User: My target is the alkyl hydroperoxide reductase AhpD from Bacteroidota: MEKYLIPGRDDVSASDQVLFDTLEKRIGFVPNLYAYYAKNATALTDLLALENRKSSLNAKEKEVVNLVVSQYNGCKYCVSAHTQLALKRGFSDEQILEIRKGSATFDPKLHALAEFSLELSSKNGKVSEATKEQFFEAGYSEANMIDVVVLAGGRTMANYIHNLVGFEIDWPLAPGLE

My starting antibody Fv is: VH: QVQLQESGPGLVKPSETLSLTCTVSGFTDDILTVHWVRQAPGKGLEWLGVINTEEFTFYNTPFTSRLTISVDTSKNQFSLKLSSVTAADTAVYYCARILDRYFDHWGQGTLVTVSS VL: EIVLTQSPDFQSVTPKEKVTITCRASQSIQRFLHWYQQKPDQSPKLLIKHASTLVSGIPSRFSGSGSGTDFTLTINSLEAEDAATYYCQQYFNIPATFGQGTKLEIK

The two are predicted to dock like this:
């Protein structure tokens, strides 16, 4: 089987075929990232279990973390996909570009989240005491902090796979920052 | 088994809104996804957009300002509205179901003519 | 957007002959290229999925080949009922796109 090719439904396990059908129904297509995970017998199931876990972060907060982490790691796939999802959550194009730069000045709480997420990724988890304090002062809890770390970790795995493999981006391309 | 059927008026005046429904039956899934495709007389097929029963949608770029696709889950009905129509919007309109990147089921289509 | 270009646009053919229709994608779509037959006043009918997989119930005289950007639909020994318009289609990337169509007529 050729390396780095996206599998079709008939190329994956019976259990992943069910996941492909579910994703196609929920999203309208099977995103290439998820399809690529299914080249491993268990990876797609485990990824979706992680992504679908109950979280203390709301949908907008999740997209802030996803965009910041994906921009920092240079994943054009994930930046493109999560730009579309952030638009559906009510962010403007201008707000999304700001979030990708690690800032959200239009909302002080989301701003603290964006700065925390950028430092979390850029400092390999060694977030300064000042940034941690600002995160908690903005109203976040320790439970929120754990959920940010879990989300950032999962997003980083997705960023790595696309950066490593380079399969076709099947989302509208995100604009450049400049 | 799975059946899709389009319905709506056959004639729409220029500048008005084209409105169609697609009724889906004969399936067992809890989430449905419907695609809309059209074909102008003597022309090829043009994909318009997609929606699912959770209202996740994508529209083809030329239609983003005029097209609205919606769903009434209590009736298993999907609706298409295209505003500000011109003669260029005269076409047979299909709803279709996708499986693994191909359209495995199509409705019979309904012709909409845009004319005074 | 991925553009699909079919060739030829039109072909007048003799029964029992072999017919070849091509579809070229503007970028790689791997094997995710599908072929449809459409007769006048009918909806499209799926013939071939994933470049080469014949759909159940479709006569074995139809076959498909190709991958990447270049794809071929072949009808081995054309029959009168095969007079129709043929379309290729992809949904590897959004939006879904179709080739412009190839009309086959019987001489």
């Amino acid at each position: 089987m050729e390396k780095y090719l996206i599998p079709g439904r008939d190329d994956v396990s019976a259990s992943d075929q069910v996941l492909f059908d579910t994703l196609e129904k929920r999203i309208g297509f099977v995103p290439n990232l998820y399809a690529y995970y299914a080249k491993n017998a268990t990876a797609l199931t485990d990824l979706l279990a992680l992504e679908n876990r109950k979280s203390s972060l709301n949908a907008k907060e999740k997209e802030v973390v996803n965009l910041v982490v994906s921009q920092y790691n240079g994943c054009k796939y994930c930046v493109s996909a999560h730009t579309q999802l952030a638009l559906k959550r009510g962010f403007s194009d201008e707000q999304i570009l700001e979030i990708r730069k690690g800032s959200a000045t239009f909302d002080p709480k989301l701003h603290a989240l964006a700065e925390f997420s950028l430092e979390l990724s850029s400092k390999n988890g060694k977030v300064s005491e000042a940034t941690k304090e600002q995160f908690f002062e903005a109203g976040y809890s320790e439970a929120n902090m754990i959920d940010v770390v879990v989300l950032a970790g999962g997003r980083t795995m997705a960023n790595y796979i696309h950066n490593l493999v380079g399969f076709e981006i099947d989302w509208p391309l995100a604009p450049g920052l400049e | 088994q799975v059946q899709l059927q389009e319905s709506g008026p056959g004639l729409v005046k220029p500048s008005e809104t084209l409105s169609l429904t697609c009724t889906v039956s004969g399936f067992t899934d809890d989430i449905l996804t419907v695609h809309w495709v059209r074909q102008a007389p003597g022309k090829g097929l043009e994909w318009l957009g997609v929606i699912n029963t959770e209202e996740f949608t994508f529209y083809n770029t030329p239609f983003t300002s005029r097209l609205t696709i919606s769903v009434d889950t209590s009736k298993n009905q999907f609706s298409l509205k295209l505003s500000s129509v011109t003669a260029a919007d005269t076409a047979v309109y299909y709803c279709a179901r996708i499986l693994d990147r191909y359209f495995d089921h199509w409705g019979q289509g309904t012709l909409v003519t845009v004319s005074s | 957007e991925i553009v699909l270009t079919q060739s030829p646009d039109f072909q007048s053919v003799t029964p029992k002959e072999k017919v070849t229709i091509t579809c070229r994608a503007s970028q790689s779509i791997q094997r995710f290229l599908h072929w449809y037959q459409q007769k006048p006043d009918q909806s499209p009918k799926l013939l071939i999925k994933h470049a080469s997989t014949l759909v159940s119930g479709i006569p074995s005289r139809f076959s498909g080949s190709g991958s990447g950007t270049d794809f071929t639909l072949t009808i081995n020994s054309l029959e009168a009922e095969d007079a129709a318009t043929y379309y290729c289609q992809q949904y590897f990337n959004i939006p879904a796109t179709f080739g412009q169509g190839t009309k086959l007529e019987i001489k």

How does it sit?

Model: All structures and binding outcomes here are computed, not measured. Numbering runs sequentially along each chain, and residues without a heavy-chain or light-chain label are the target's. The heavy chain covers the helical stretch from Glu24 to Ile27, reaching Arg9, Leu85 and Lys88. The light chain mainly meets loops around Ile6, Phe29 and Glu168.

User: Does light-chain Q30D+N93T tend to improve or spoil binding?

Model: Light-chain Gln30, in CDR-L1, rests against Leu5 and Ile6 and hydrogen-bonds to the Ile6 backbone; light-chain Asn93, in CDR-L3, bonds to Glu168. The pair tends to spoil predicted binding. No reliable pose emerges; shorter side chains may miss those partners.

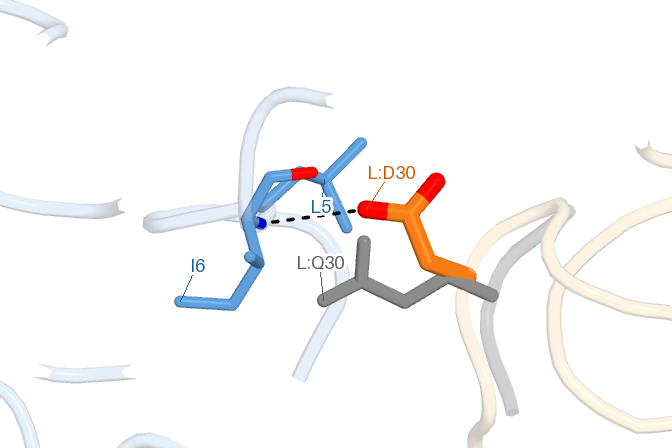
Light-chain Q30D near Leu5 and Ile6, with the old side chain gray, the new orange and target residues blue. Only one of the repeated predictions is pictured each time, with dashes for its possible hydrogen bonds; the text goes by what most predictions agree on, which may be fewer bonds.

User: Is binding preserved with heavy-chain T57D?

Model: This CDR-H2 threonine only grazes Lys88. Predicted binding is preserved and improved, making this the running best. The aspartate forms a salt bridge and a backbone hydrogen bond with Lys88, so complementing that positive charge probably helps.

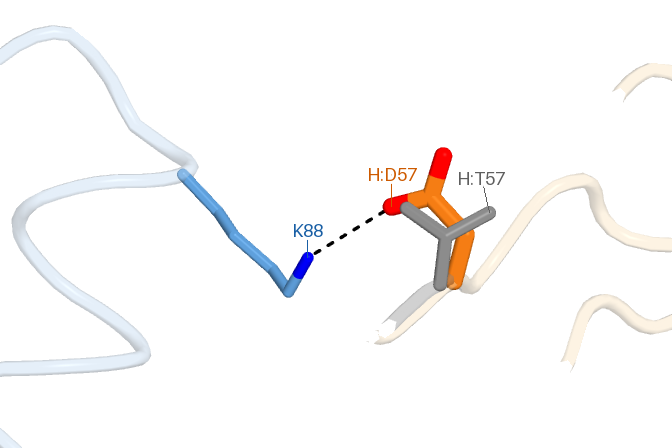
Heavy-chain T57D beside Lys88.

User: Would heavy-chain D100E make the binder better?

Model: This CDR-H3 aspartate lies against Arg9 and bonds to its backbone, while its own backbone bonds to Glu24. Probably not; the prediction looks worse. The pose is uncertain, but an extra methylene could push the carboxylate out of position.

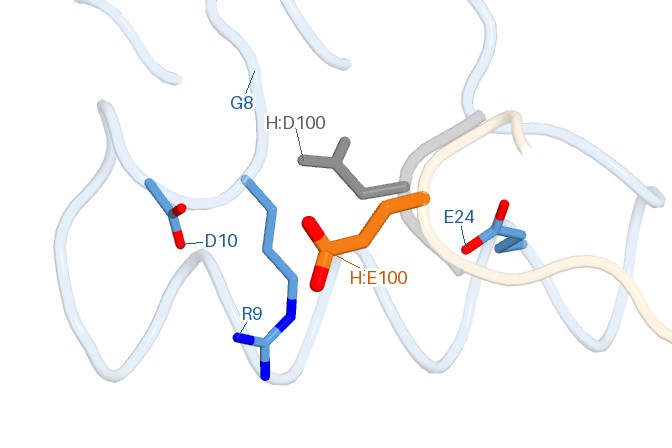
Heavy-chain D100E with Gly8, Arg9, Asp10 and Glu24.

User: Is binding enhanced by light-chain Q30S?

Model: The glutamine contacts Leu5 and Ile6. No, predicted binding is greatly diminished. The antibody has no dependable placement; serine is presumably too short to both pack and reach the Ile6 backbone.

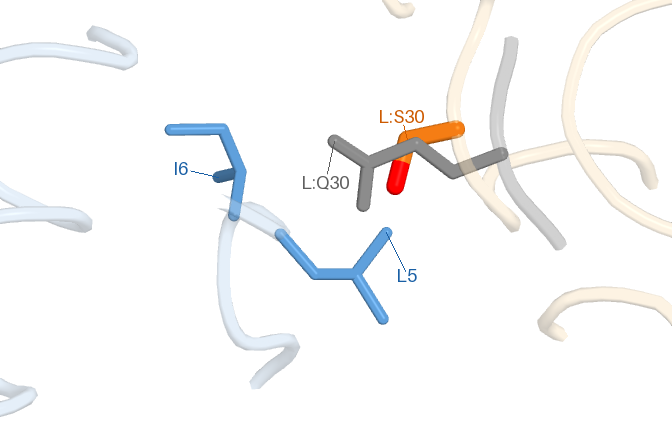
Light-chain Q30S beside Leu5 and Ile6.

User: What's the likely effect of heavy-chain F58W?

Model: This CDR-H2 phenylalanine touches Gln84, Trp171 and Pro172. A gain in binding is expected, and the mutation joins heavy-chain T57D in the running best. Tryptophan nestles against Phe29, Gln84, Lys88 and Trp171 and hydrogen-bonds to the Ile27 backbone. Its broader ring and NH donor likely explain the gain.

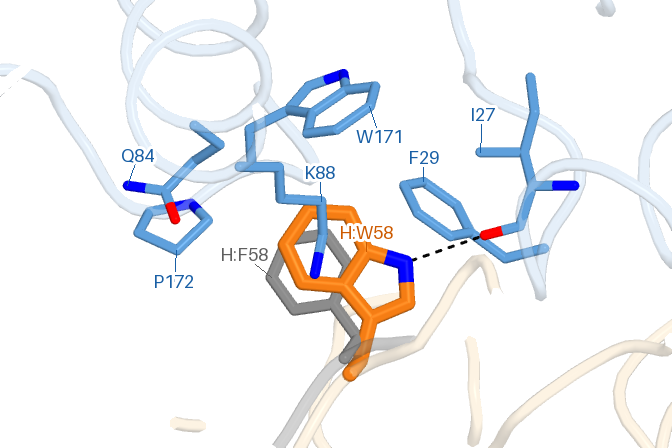
Heavy-chain F58W among Ile27, Phe29, Gln84, Lys88 and Trp171.

User: How does heavy-chain H35Q + light-chain I94R compare with the running best?

Model: The CDR-H1 histidine brushes Gly28, and the CDR-L3 isoleucine leans on Phe29. The design falls short in predicted affinity. Glutamine remains peripheral and arginine reaches Phe29 and Trp171, but the heavy chain loses contacts with Phe29 and Glu24. Either mutation might unsettle its neighbors.

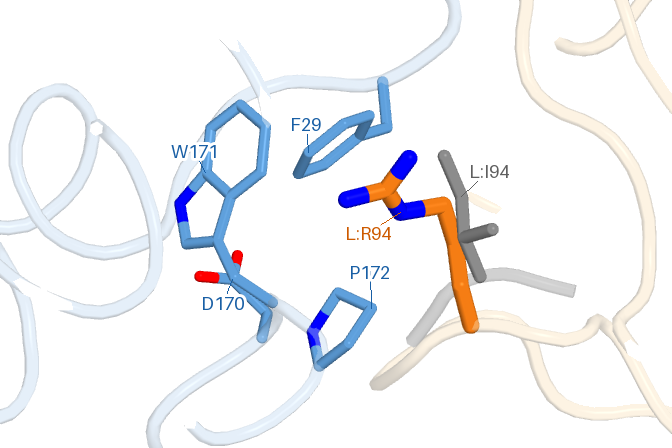
Light-chain I94R with Phe29, Asp170, Trp171 and Pro172.

User: Does light-chain F92H+I94D tend to improve or spoil binding?

Model: In CDR-L3, the phenylalanine contacts Ile6 and Glu168, and the isoleucine Phe29. The pair is predicted to spoil binding badly. There is no trustworthy pose, though trading two hydrophobic side chains for polar ones plausibly weakens packing.

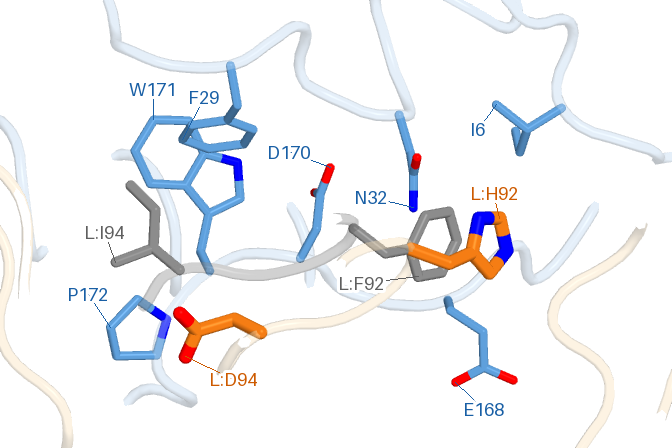
Light-chain F92H+I94D near Ile6, Phe29, Glu168 and Asp170.

User: Is binding preserved with heavy-chain T33Y + light-chain N93Q?

Model: The CDR-H1 threonine bonds to the Lys25 backbone, and the asparagine now rests against Asp170. Modelled binding is preserved and improved, so both mutations enter the running best. Tyrosine lies along Glu24 and Lys25, while glutamine keeps Asp170 and bonds to the Ile169 backbone. Contacts with Glu24 and Glu168 rearrange, and light-chain Lys49 gains a salt bridge to Asp10. Added surface and reach may both help; neither mutation can be credited alone.

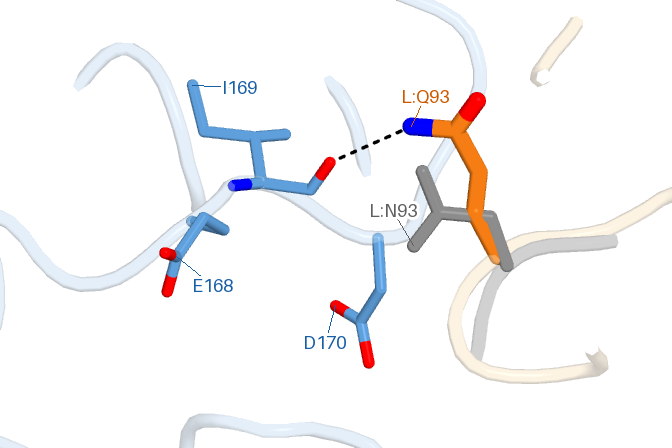
Light-chain N93Q beside Glu168, Ile169 and Asp170.

User: Would heavy-chain L99F make the binder better?

Model: This CDR-H3 leucine touches Glu24. Probably not; predicted binding looks unchanged, so leucine stays. Phenylalanine meets Arg9 instead, but neighboring hydrogen bonds to Arg9 and Asn32 disappear, perhaps cancelling any benefit.

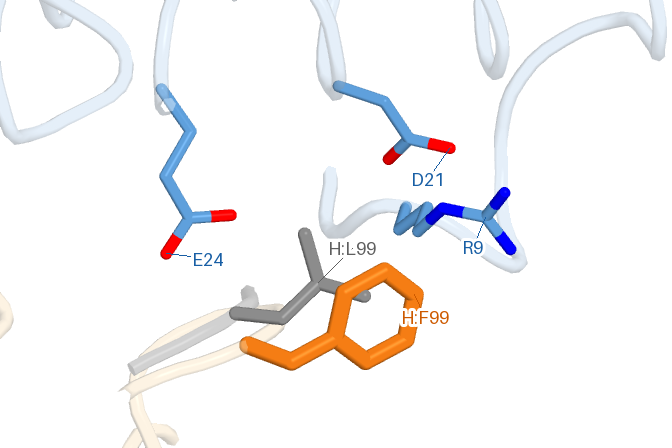
Heavy-chain L99F with Arg9, Asp21 and Glu24.

User: Is binding enhanced by heavy-chain Y33R?

Model: The tyrosine covers Glu24 and Lys25. No, computed binding is diminished. Arginine touches both, but CDR-H3 loses contacts with Glu24. A flexible, positive side chain may sit less comfortably beside Lys25 than a neutral ring.

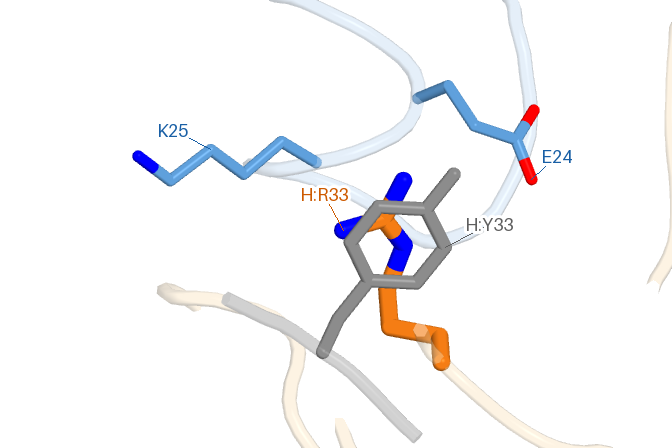
Heavy-chain Y33R beside Glu24 and Lys25.

User: What's the likely effect of heavy-chain W58F?

Model: The tryptophan bonds to the Ile27 backbone and contacts Phe29, Gln84, Lys88 and Trp171. A large loss in binding is expected. Phenylalanine gives up the Ile27 bond and Phe29 contact, and a salt bridge to Arg26 also goes. This reversal supports the idea that the indole's size and donor matter.

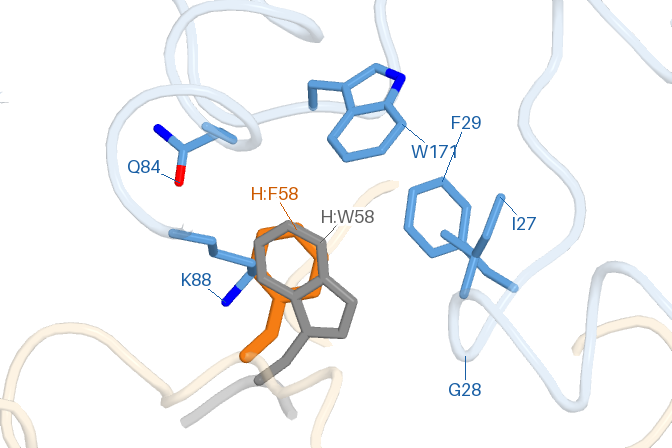
Heavy-chain W58F among Ile27, Phe29, Gln84, Lys88 and Trp171.

User: How does light-chain Q30F compare with the running best?

Model: Besides holding Leu5 and Ile6, the glutamine now hydrogen-bonds to Glu168. The design falls far short in predicted affinity. Its pose is unresolved, but phenylalanine's side chain cannot make those hydrogen bonds, suggesting that bulk is no substitute.

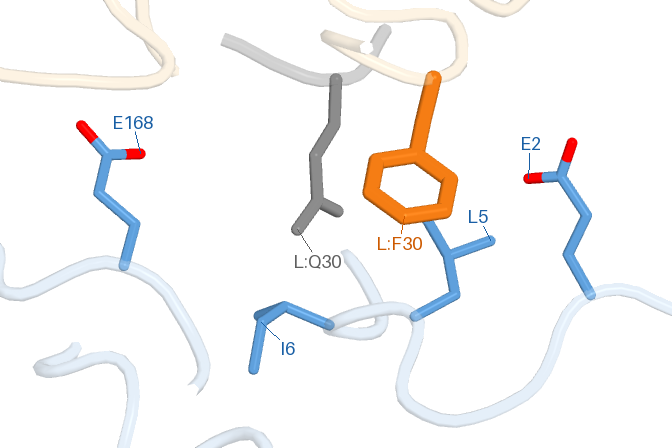
Light-chain Q30F with Glu2, Leu5, Ile6 and Glu168.

User: Does light-chain I94Y tend to improve or spoil binding?

Model: The isoleucine sits against Phe29. The mutation is predicted to spoil binding severely. Tyrosine instead meets Asp170, Trp171 and Pro172, and the heavy chain loses hydrogen bonds to the Lys25 and Ile27 backbones. The larger ring seems to shift the antibody.

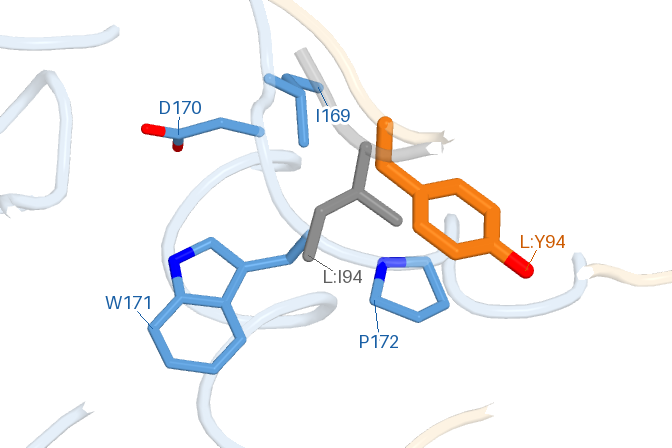
Light-chain I94Y near Asp170, Trp171 and Pro172, with the old binder overlaid on the new pose.

User: Is binding preserved with heavy-chain Y33H+N52D?

Model: The tyrosine lies along Glu24 and Lys25, and the CDR-H2 asparagine bonds to the Lys25 and Arg26 backbones. No, predicted binding is sharply reduced. Histidine keeps the packing and bonds to the Lys25 backbone, whereas aspartate hardly makes contact. Losing the amide donor is a plausible cause, though this design doesn't isolate it.

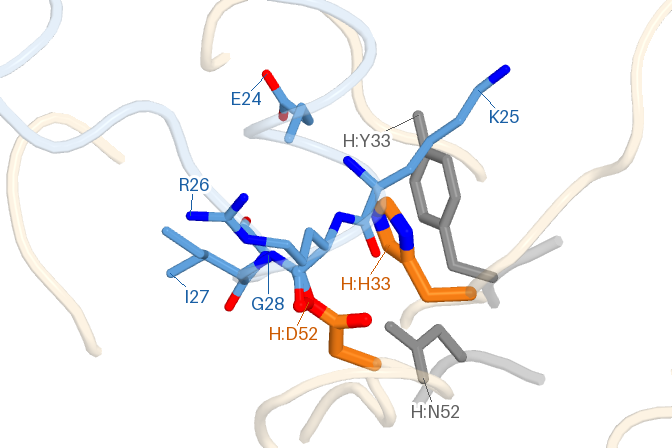
Heavy-chain Y33H+N52D along Glu24 to Gly28.

User: Would heavy-chain F56R + light-chain S28R make the binder better?

Model: The CDR-H2 phenylalanine sits among Ile27, Leu85 and Lys88, while the CDR-L1 serine just skims Glu168. Probably not; the prediction looks far worse. Without a credible pose the cause is unclear, but a positive charge seems ill suited to the hydrophobic patch beside Lys88.

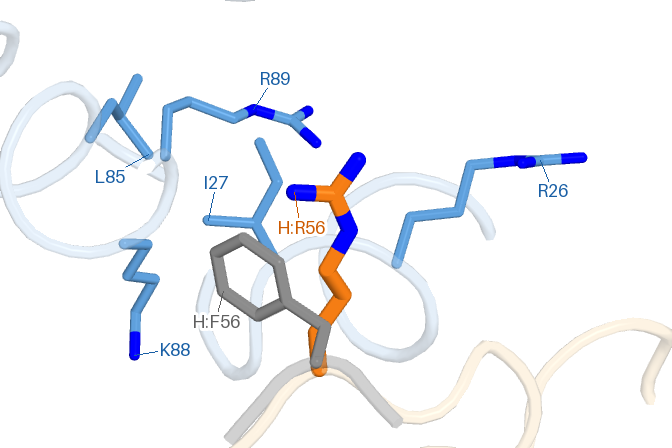
Heavy-chain F56R near Ile27, Leu85, Lys88 and Arg89, overlaid on the earlier design's pose.

User: Is binding enhanced by light-chain Q30S+F92L?

Model: The glutamine engages Leu5, Ile6 and Glu168, and the phenylalanine Ile6, Asn32 and Glu168. No, modelled binding is greatly diminished, with no settled pose. Serine alone is already very costly in an earlier design, so leucine's share is unknown.

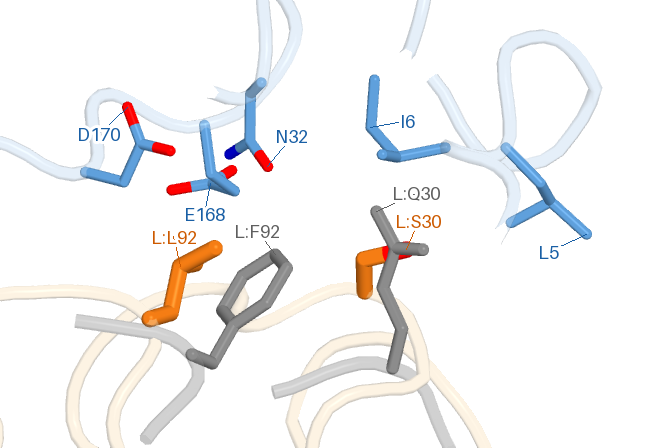
Light-chain Q30S+F92L with Leu5, Ile6, Asn32 and Glu168.

User: Which design is best overall?

Model: The one carrying heavy-chain T33Y+T57D+F58W and light-chain N93Q: VH: QVQLQESGPGLVKPSETLSLTCTVSGFTDDILYVHWVRQAPGKGLEWLGVINTEEFDWYNTPFTSRLTISVDTSKNQFSLKLSSVTAADTAVYYCARILDRYFDHWGQGTLVTVSS VL: EIVLTQSPDFQSVTPKEKVTITCRASQSIQRFLHWYQQKPDQSPKLLIKHASTLVSGIPSRFSGSGSGTDFTLTINSLEAEDAATYYCQQYFQIPATFGQGTKLEIK

It is predicted to bind far better than the start, with a confidently modelled interface.

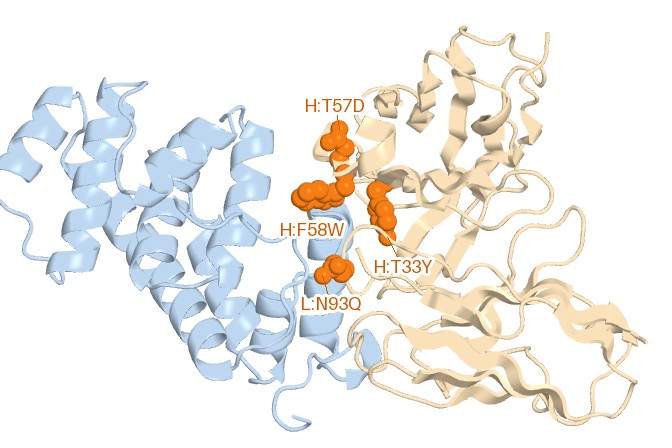
The final complex, with the target pale blue, the binder pale orange and side chains differing from the start as orange spheres.

User: What does this target want from a binder?

Model: The predictions favor aromatic packing combined with hydrogen bonds to the target's backbone. The clearest support is for heavy-chain Trp58, reaching Ile27 and Phe29, and heavy-chain Asp57, pairing with Lys88. They also favor keeping the short acid of heavy-chain Asp100 by Arg9, the long amide of light-chain Gln30 by Ile6, and compact, hydrophobic light-chain Ile94 on Phe29.

Heavy-chain Tyr33 and light-chain Gln93 are favored together. The amide of heavy-chain Asn52 and the rings of heavy-chain Phe56 and light-chain Phe92 look worth keeping, though that evidence comes from paired mutations.

The predictions argue against placing charges on hydrophobic patches, putting arginine beside Lys25, resizing side chains that already bond well to Ile6 or Arg9, and enlarging light-chain Ile94, where new contacts come at the expense of existing ones.